The target is an acyl carrier protein from Streptomyces.

Target sequence: MSQKAVTLSSDEILARVRVIVAEELELEDEPAAVDPSARFVEDFDADSLALIQILARIDKELTISVPVEEAENLVDLRTLADHVIALAGAERV

Starting nanobody, numbered sequentially along the chain: QLQLVESGGGLVQAGGSMRLSCAASRNIFGAPVGWHRQAPGKQRELVAKIVVRRTDYADSVKGRFTISRDNTKNTVYLQMNSLKVEDTAVYYCAAYDYFDDVTYWGQGTQVTVSS

Folding the sequences together gives this model.
């Protein structure tokens, strides 16, 4: 799909990040039902490989590279999605 | 739900400095956060906004105010320098939540600049 003339909206990015997280963490919940405040490590038992693969897929599928100095703050779906939306320049308000 | 609590307001002499704090009840690292102000009889106006590291300022405060964030404390700051009587207002912190599609507001903190 062409990404040139259409900037991804915050809603589109949020939906794509939900799917990536749910798949890489092998969650049973539908992506839309994943608790955005549940911690990747503490609540989903994510390891460092899963976290690396989530960021790699975001880079590959959305063309958004998360800087290493910012990644340590991305502990749950909410913080990850918020950050990716900001990096894409798709923030509202 | 997100709760925001502003602090740091008070009385300050024109030309002085003051720092406001906005403490959040959860991590708001990537969320858009703004400082707004409302003087008596006037409409609330955006003063400064931060999204991750990107900042924007109202023309009336550019060069004098600085918005910043401490992610370890879930806190956003507004450093106000070279204050003017015209900066007198109630200052509000606001943060947008993409999952709730709602803007959350604090209760406000009074800043009074005396000449």
């Amino acid at each position: 799909m062409s990404q040139k003339a259409v900037t991804l909206s915050s809603d589109e990015i949020l939906a794509r990040v939900r799917v990536i997280v749910a798949e890489e963490l092998e969650l049973e919940d539908e992506p839309a039902a994943v608790d955005p405040s549940a911690r990747f490590v503490e609540d989903f038992d994510a390891d460092s490989l899963a976290l690396i693969q989530i960021l790699a897929r975001i880079d590959k599928e959305l063309t958004i590279s998360v800087p290493v100095e910012e990644a340590e703050n991305l502990v749950d779906l909410r913080t990850l999605a918020d950050h990716v939306i900001a990096l894409a320049g798709a923030e509202r308000v | 739900q997100l709760q925001l609590v502003e602090s740091g307001g008070g009385l300050v002499q024109a030309g002085g400095s003051m720092r406001l704090s906005c403490a959040a009840s959860r991590n708001i690292f990537g969320a858009p956060v703004g400082w707004h102000r409302q003087a008596p009889g006037k409409q609330r106006e955006l003063v400064a906004k931060i999204v991750v590291r990107r900042t924007d300022y109202a023309d009336s405060v550019k060069g004098r105010f600085t918005i910043s964030r401490d992610n370890t404390k879930n806190t956003v700051y507004l450093q106000m320098n070279s204050l003017k009587v015209e900066d007198t207002a109630v200052y509000y912190c606001a943060a947008y939540d993409y999952f709730d599609d709602v803007t959350y507001w604090g209760q406000g903190t009074q800043v009074t600049v005396s000449s």

All structures and effects on binding described here come from computation, not measurement.

## Mutant 1: Tyr98Gln/Phe99Val

In the binder's CDR3, Tyr98 lies against target Ser10, Asp82, Ile85, Glu91 and Arg92, while Phe99 covers target Leu14, Arg18, Pro36, Leu77, Arg78 and Ala81. Predicted binding is about the same, and the starting design remains the running best. The binder shifts: Gln98 touches target Ser10 and Ile85, and Val99 has no lasting partner. New packing of binder Pro32 against target Ala86, Gly89 and Ala90 may compensate.

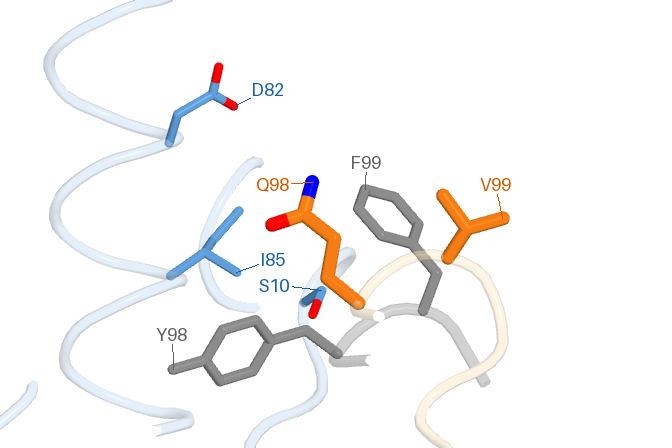
Tyr98Gln/Phe99Val near target Ser10, Asp82 and Ile85, with old side chains gray, new ones orange and target residues blue. Throughout, dashed lines are the polar contacts of just the one model drawn; only those that persist from model to model count as bonds in the text.

## Mutant 2: Phe29Gln/Phe99Ile

This pair removes the Phe99 ring and that of CDR1's Phe29, which rests on target Glu70, Asn73, Leu74 and His83. Again, predicted binding hardly changes, and the edits are dropped. Neither new residue holds a contact, but the binder moves and gains the same Pro32 packing, perhaps offsetting the loss.

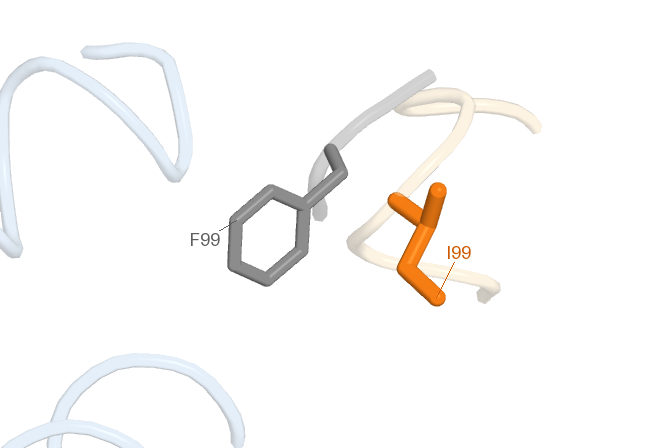
Phe99Ile, with no target residue near enough to draw.

## Mutant 3: Ala31Val/Tyr96Gly

Ala31 in CDR1 grazes target Asp82, and Tyr96 in CDR3 packs and hydrogen-bonds with target Arg92. The mutant is expected to be a weaker binder than the running best. It cannot be placed reliably on the target. Glycine has no side chain to offer Arg92, though the larger valine could also contribute.

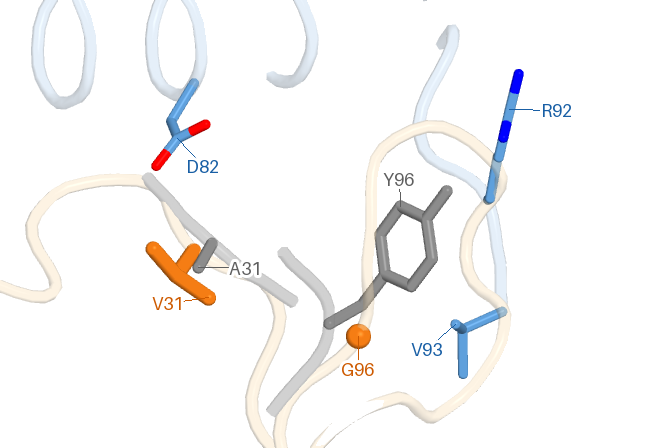
Ala31Val/Tyr96Gly with target Asp82, Arg92 and Val93.

## Mutant 4: Arg54His/Tyr96Leu

Arg54 in CDR2 forms a salt bridge with target Glu91 and bonds to the backbone of target Ala86, while Tyr96 holds target Arg92. Predicted binding is much weaker, and no dependable complex emerges. The short, mostly neutral histidine and nonpolar leucine probably cannot sustain those polar links.

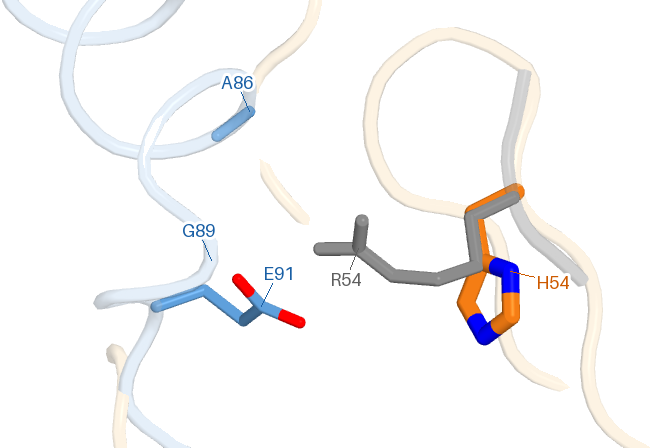
Arg54His with target Ala86, Gly89 and Glu91.

## Mutant 5: Val52Gly/Phe99Tyr

Val52 in CDR2 touches target His83 and Ala86, and Phe99 occupies the largely nonpolar patch around target Leu14 and Pro36. A far weaker binder is expected, with an uncertain binding position. Burying a tyrosine hydroxyl may be costly, but this pair does not separate the two edits.

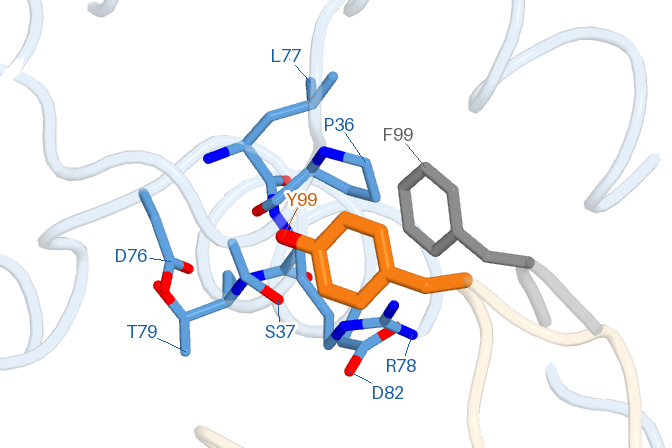
Phe99Tyr with target Pro36, Leu77, Arg78 and Asp82.

## Mutant 6: Phe29His

Only Phe29 changes, where it meets target Glu70, Asn73, Leu74 and His83. Predicted binding is weaker. No reliable contacts can be read, but a more polar ring plausibly fits less well beside target Leu74.

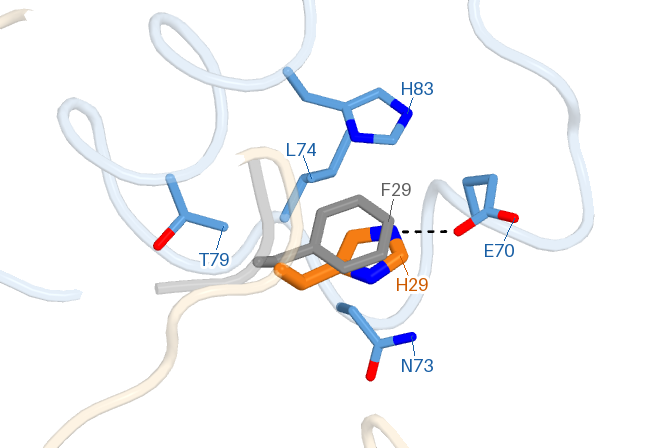
Phe29His with target Glu70, Asn73, Leu74 and His83.

## Mutant 7: Phe29Ile/Pro32Glu

Phe29, beside target Leu74, changes along with Pro32, a CDR1 residue that brushes target Glu91 and Arg92. This mutant is expected to be a weaker binder, and its placement is unresolved. Losing the flat ring could hurt, as could putting an acid near target Glu91.

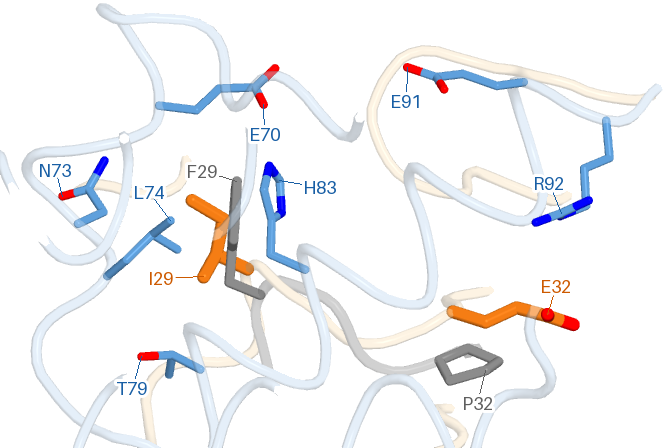
Phe29Ile/Pro32Glu with target Leu74, His83, Glu91 and Arg92.

## Mutant 8: Val52Gly

The valine side chain against target His83 and Ala86 is now removed on its own. Predicted binding is stronger, making this the running best. Gly52 only skims target Ala86, so added contacts do not explain the gain; glycine may relieve crowding or let CDR2 bend more easily. The result also points to Phe99Tyr as the likely liability in mutant 5.

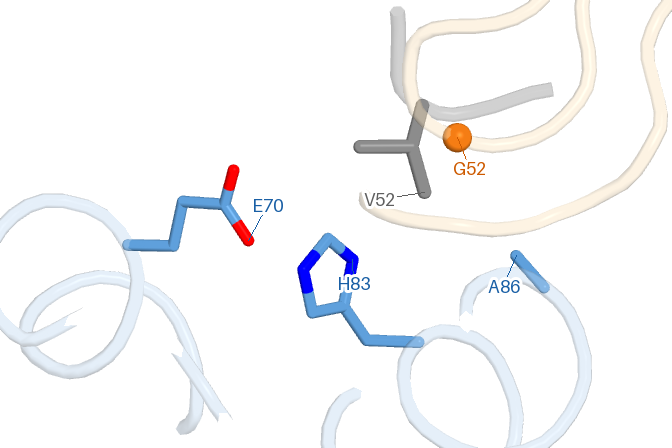
Val52Gly with target Glu70, His83 and Ala86.

## Mutant 9: Arg26Met/Phe99Ile

Arg26 in CDR1 leans on target Arg78 despite their shared charge, and Phe99 touches the same arginine. Compared with the new running best, predicted binding is much weaker, with no trustworthy arrangement of the complex. Any relief of repulsion seems outweighed, perhaps by poorer packing at either position.

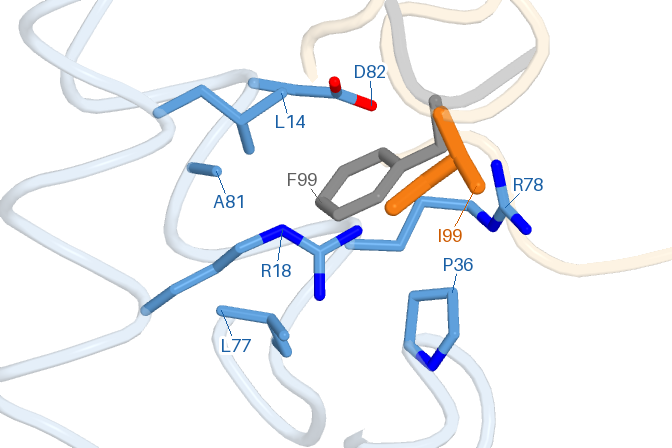
Phe99Ile with target Leu14, Pro36, Leu77 and Arg78.

## Mutant 10: Asn27Arg/Phe29Leu

In CDR1, Asn27 touches target Thr79, and Phe29 contacts target Asn73, Leu74 and His83. The pair is expected to give a far weaker binder. Its position is uncertain, so a poorly accommodated arginine and the missing ring both remain possible causes.

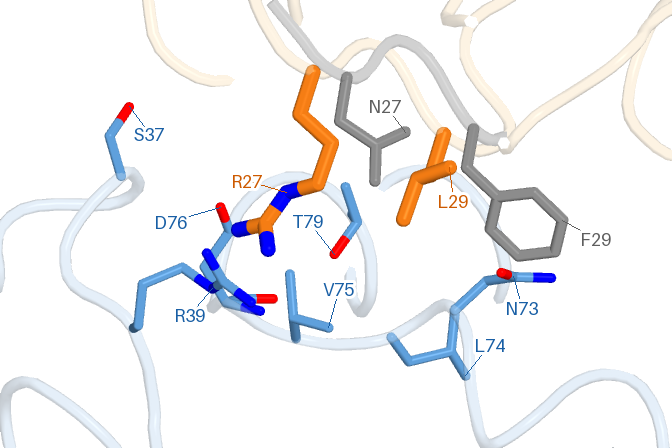
Asn27Arg/Phe29Leu with target Arg39, Asn73, Leu74 and Thr79.

## Mutant 11: Arg53Tyr/Tyr96Phe

Arg53 in CDR2 makes a salt bridge with target Glu70, and Tyr96 hydrogen-bonds to target Arg92. Predicted binding is stronger, and both edits join Val52Gly in the running best.

Tyr53 lies along target Glu69 and Glu70 and makes hydrogen bonds with Glu70 and Asn73. Phe96 keeps only the packing against target Arg92. Binder Gly30 gains a backbone-to-backbone bond with target His83, while binder Val51 leaves target Ala86 and Glu91. The new bonds may outweigh the lost salt bridge, though neither edit is tested alone.

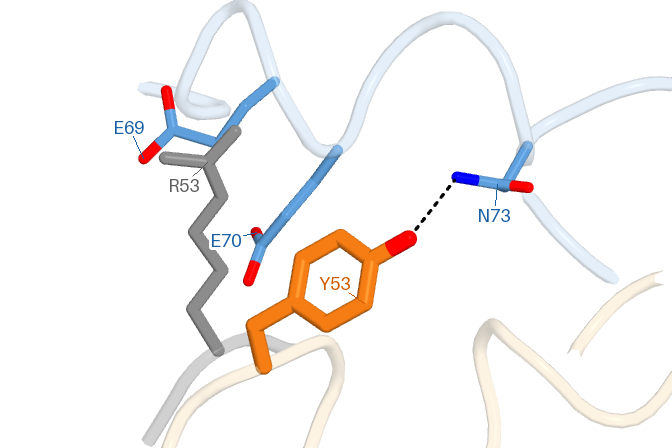
Arg53Tyr with target Glu69, Glu70 and Asn73.

## Mutant 12: Phe96Asp/Phe99Leu

Phe96 rests against target Arg92, and Phe99 against target Leu14, Pro36, Leu77, Arg78 and Ala81. The mutant is expected to be a stronger binder, so both edits are carried forward.

Asp96 forms a salt bridge with target Arg92 and bonds to the backbone of target Arg92 and Val93. Leu99 retains target Leu14, Pro36 and Arg78. The pair probably anchors the target's tail better while keeping the nonpolar patch covered.

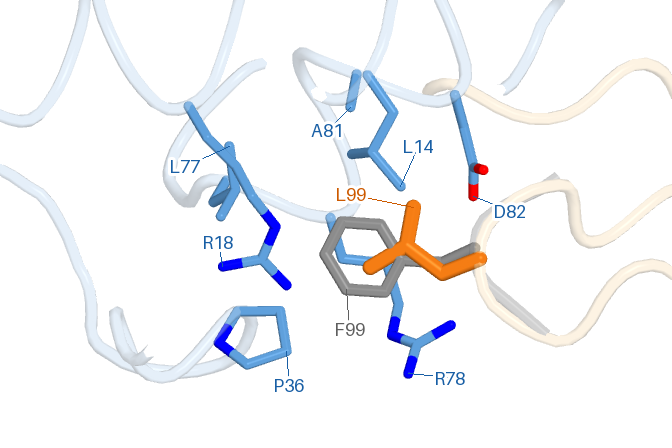
Phe99Leu with target Leu14, Pro36, Leu77 and Arg78.

## Mutant 13: Gly30His/Asp96Tyr

Gly30 in CDR1 bonds through its backbone to target His83, and Asp96 grips target Arg92 and Val93. Predicted binding becomes much weaker. The binder repositions, with His30 on target Asp82 and Tyr96 on target Gly89 and Arg92. Tyrosine still makes a hydrogen bond but cannot form the salt bridge, and histidine may push CDR1 away.

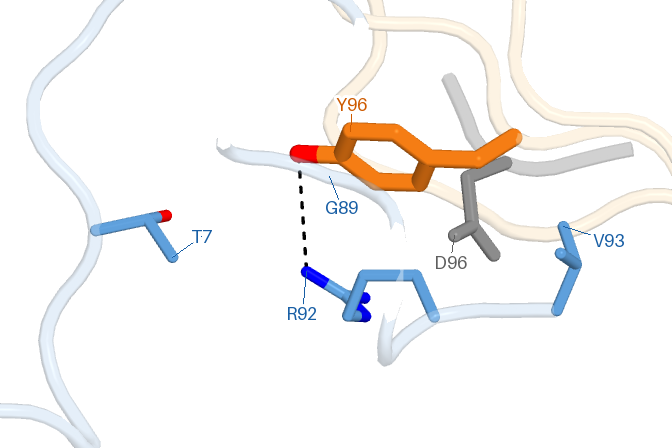
Asp96Tyr with target Thr7, Gly89, Arg92 and Val93.

## Mutant 14: Asp96Arg/Leu99Asp

Asp96 pairs with target Arg92, while Leu99 sits on target Leu14, Pro36 and Arg78. A much weaker binder is expected, and no convincing complex is found. Likely causes are a positive charge facing Arg92 and an acid on a mostly nonpolar surface.

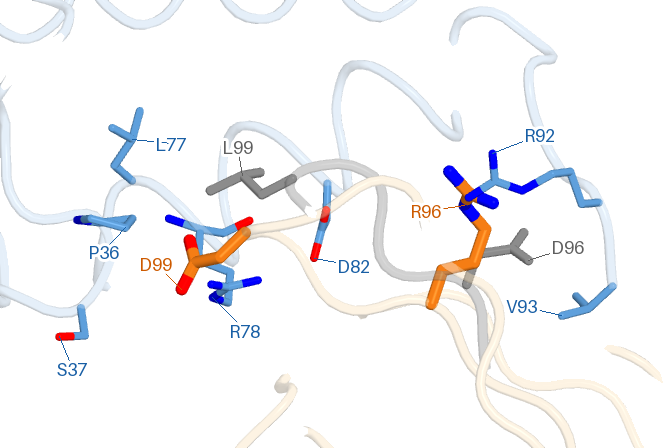
Asp96Arg/Leu99Asp with target Pro36, Arg78, Asp82 and Arg92.

## Mutant 15: Gly52Leu/Tyr53His

Gly52 has only glancing contact with target Glu70 and His83, and Tyr53 engages target Glu69, Glu70 and Asn73. Predicted binding is far weaker. Leu52 reaches target His83, Ala86 and Leu87, but binder Gly30 loses its bonds to His83, and His53 keeps only target Glu70. Bulk at 52 and reduced reach at 53 may both matter.

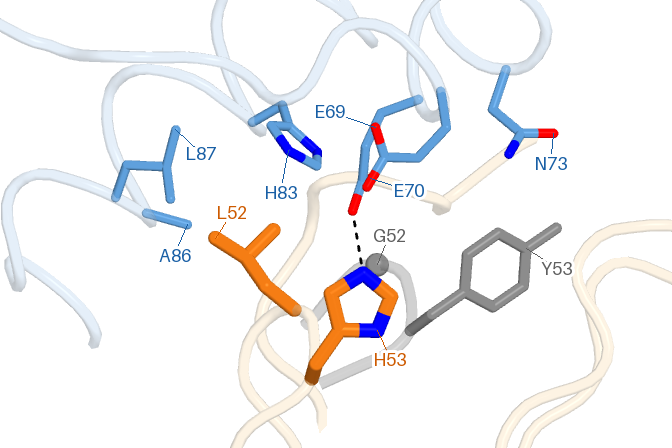
Gly52Leu/Tyr53His with target Glu70, Asn73, His83 and Leu87.

## Mutant 16: Gly30Glu/Gly52Arg

Both binder glycines adjoining target His83 receive charged side chains. The result is expected to be a much weaker binder. In a shifted complex, Arg52 hydrogen-bonds to His83 and Glu30 finds no stable partner. There seems to be too little room for these side chains in the earlier arrangement.

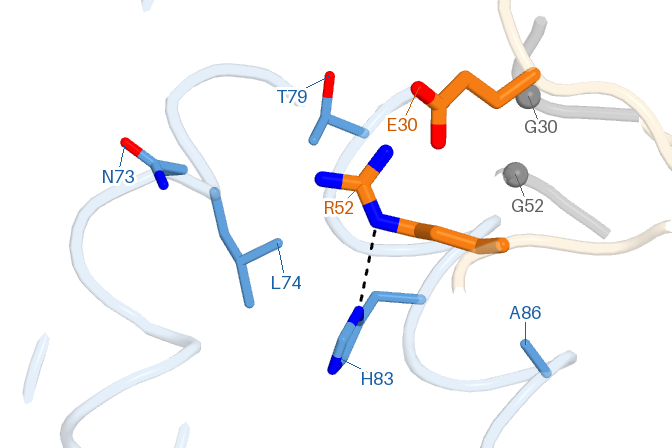
Gly30Glu/Gly52Arg with target Asn73, Thr79, His83 and Ala86.

## Mutant 17: Leu99Asn

An amide of similar size replaces the leucine on target Leu14, Pro36 and Arg78. Predicted binding is weaker. Asn99 hydrogen-bonds to target Asp82 and the Arg78 backbone but gives up Leu14 and Pro36, suggesting that the polar bonds do not repay the lost nonpolar packing.

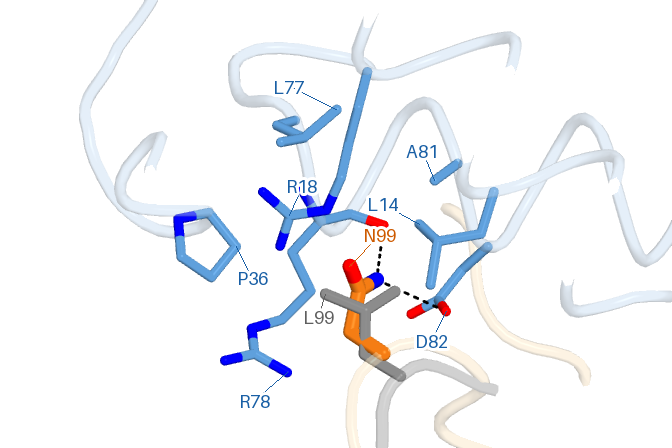
Leu99Asn with target Leu14, Pro36, Arg78 and Asp82.

## Mutant 18: Gly52Asn

Gly52, lightly touching target Glu70 and His83, changes alone. The mutant is expected to be a weaker binder. Asn52 bonds to target His83 and touches Leu87, but binder Gly30 loses its bonds to His83 and binder Tyr53 leaves target Glu69. As in mutant 15, a side chain here appears to displace more useful contacts.

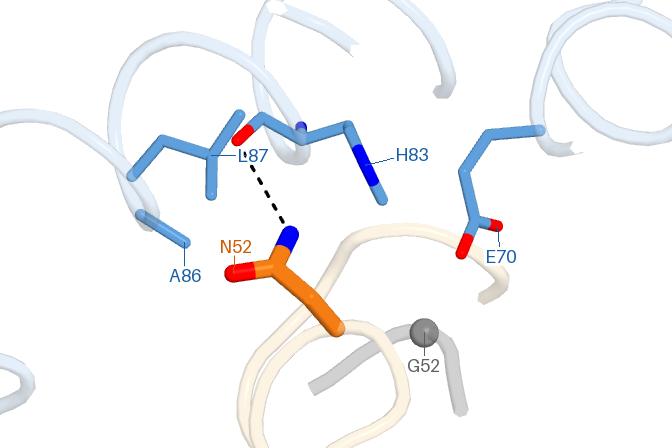
Gly52Asn with target Glu70, His83, Ala86 and Leu87.

## The final design

The overall best is mutant 12, which carries Val52Gly/Arg53Tyr/Tyr96Asp/Phe99Leu. Its predicted binding is far stronger than the starting design's, and its interface is modelled with confidence.

Final sequence: QLQLVESGGGLVQAGGSMRLSCAASRNIFGAPVGWHRQAPGKQRELVAKIVGYRTDYADSVKGRFTISRDNTKNTVYLQMNSLKVEDTAVYYCAADDYLDDVTYWGQGTQVTVSS

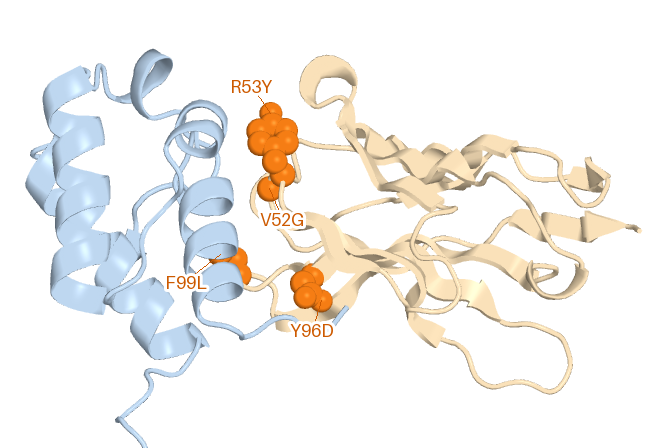
The final complex, with the target pale blue, the binder pale orange and side chains that differ from the start as orange spheres.

## What this target wants

In CDR3, the predictions favor aspartate at 96, facing target Arg92 and Val93, and nonpolar leucine at 99, over target Leu14 and Pro36. In CDR2 they favor tyrosine at 53, spanning target Glu69, Glu70 and Asn73. Each arrived with another edit, so their separate contributions are uncertain. Glycines at binder positions 30 and 52 appear to let the backbone approach target His83. Binder Phe29 and Tyr98 supply aromatic packing, although each can be lost without a predicted penalty in a double mutant that shifts the binder.

The predictions argue against side chains at 52 and against asparagine, and probably aspartate or tyrosine, at 99. Most mutants that replace Phe29 also fare poorly. Paired edits further suggest avoiding bulk at 30 and positive charge at 96.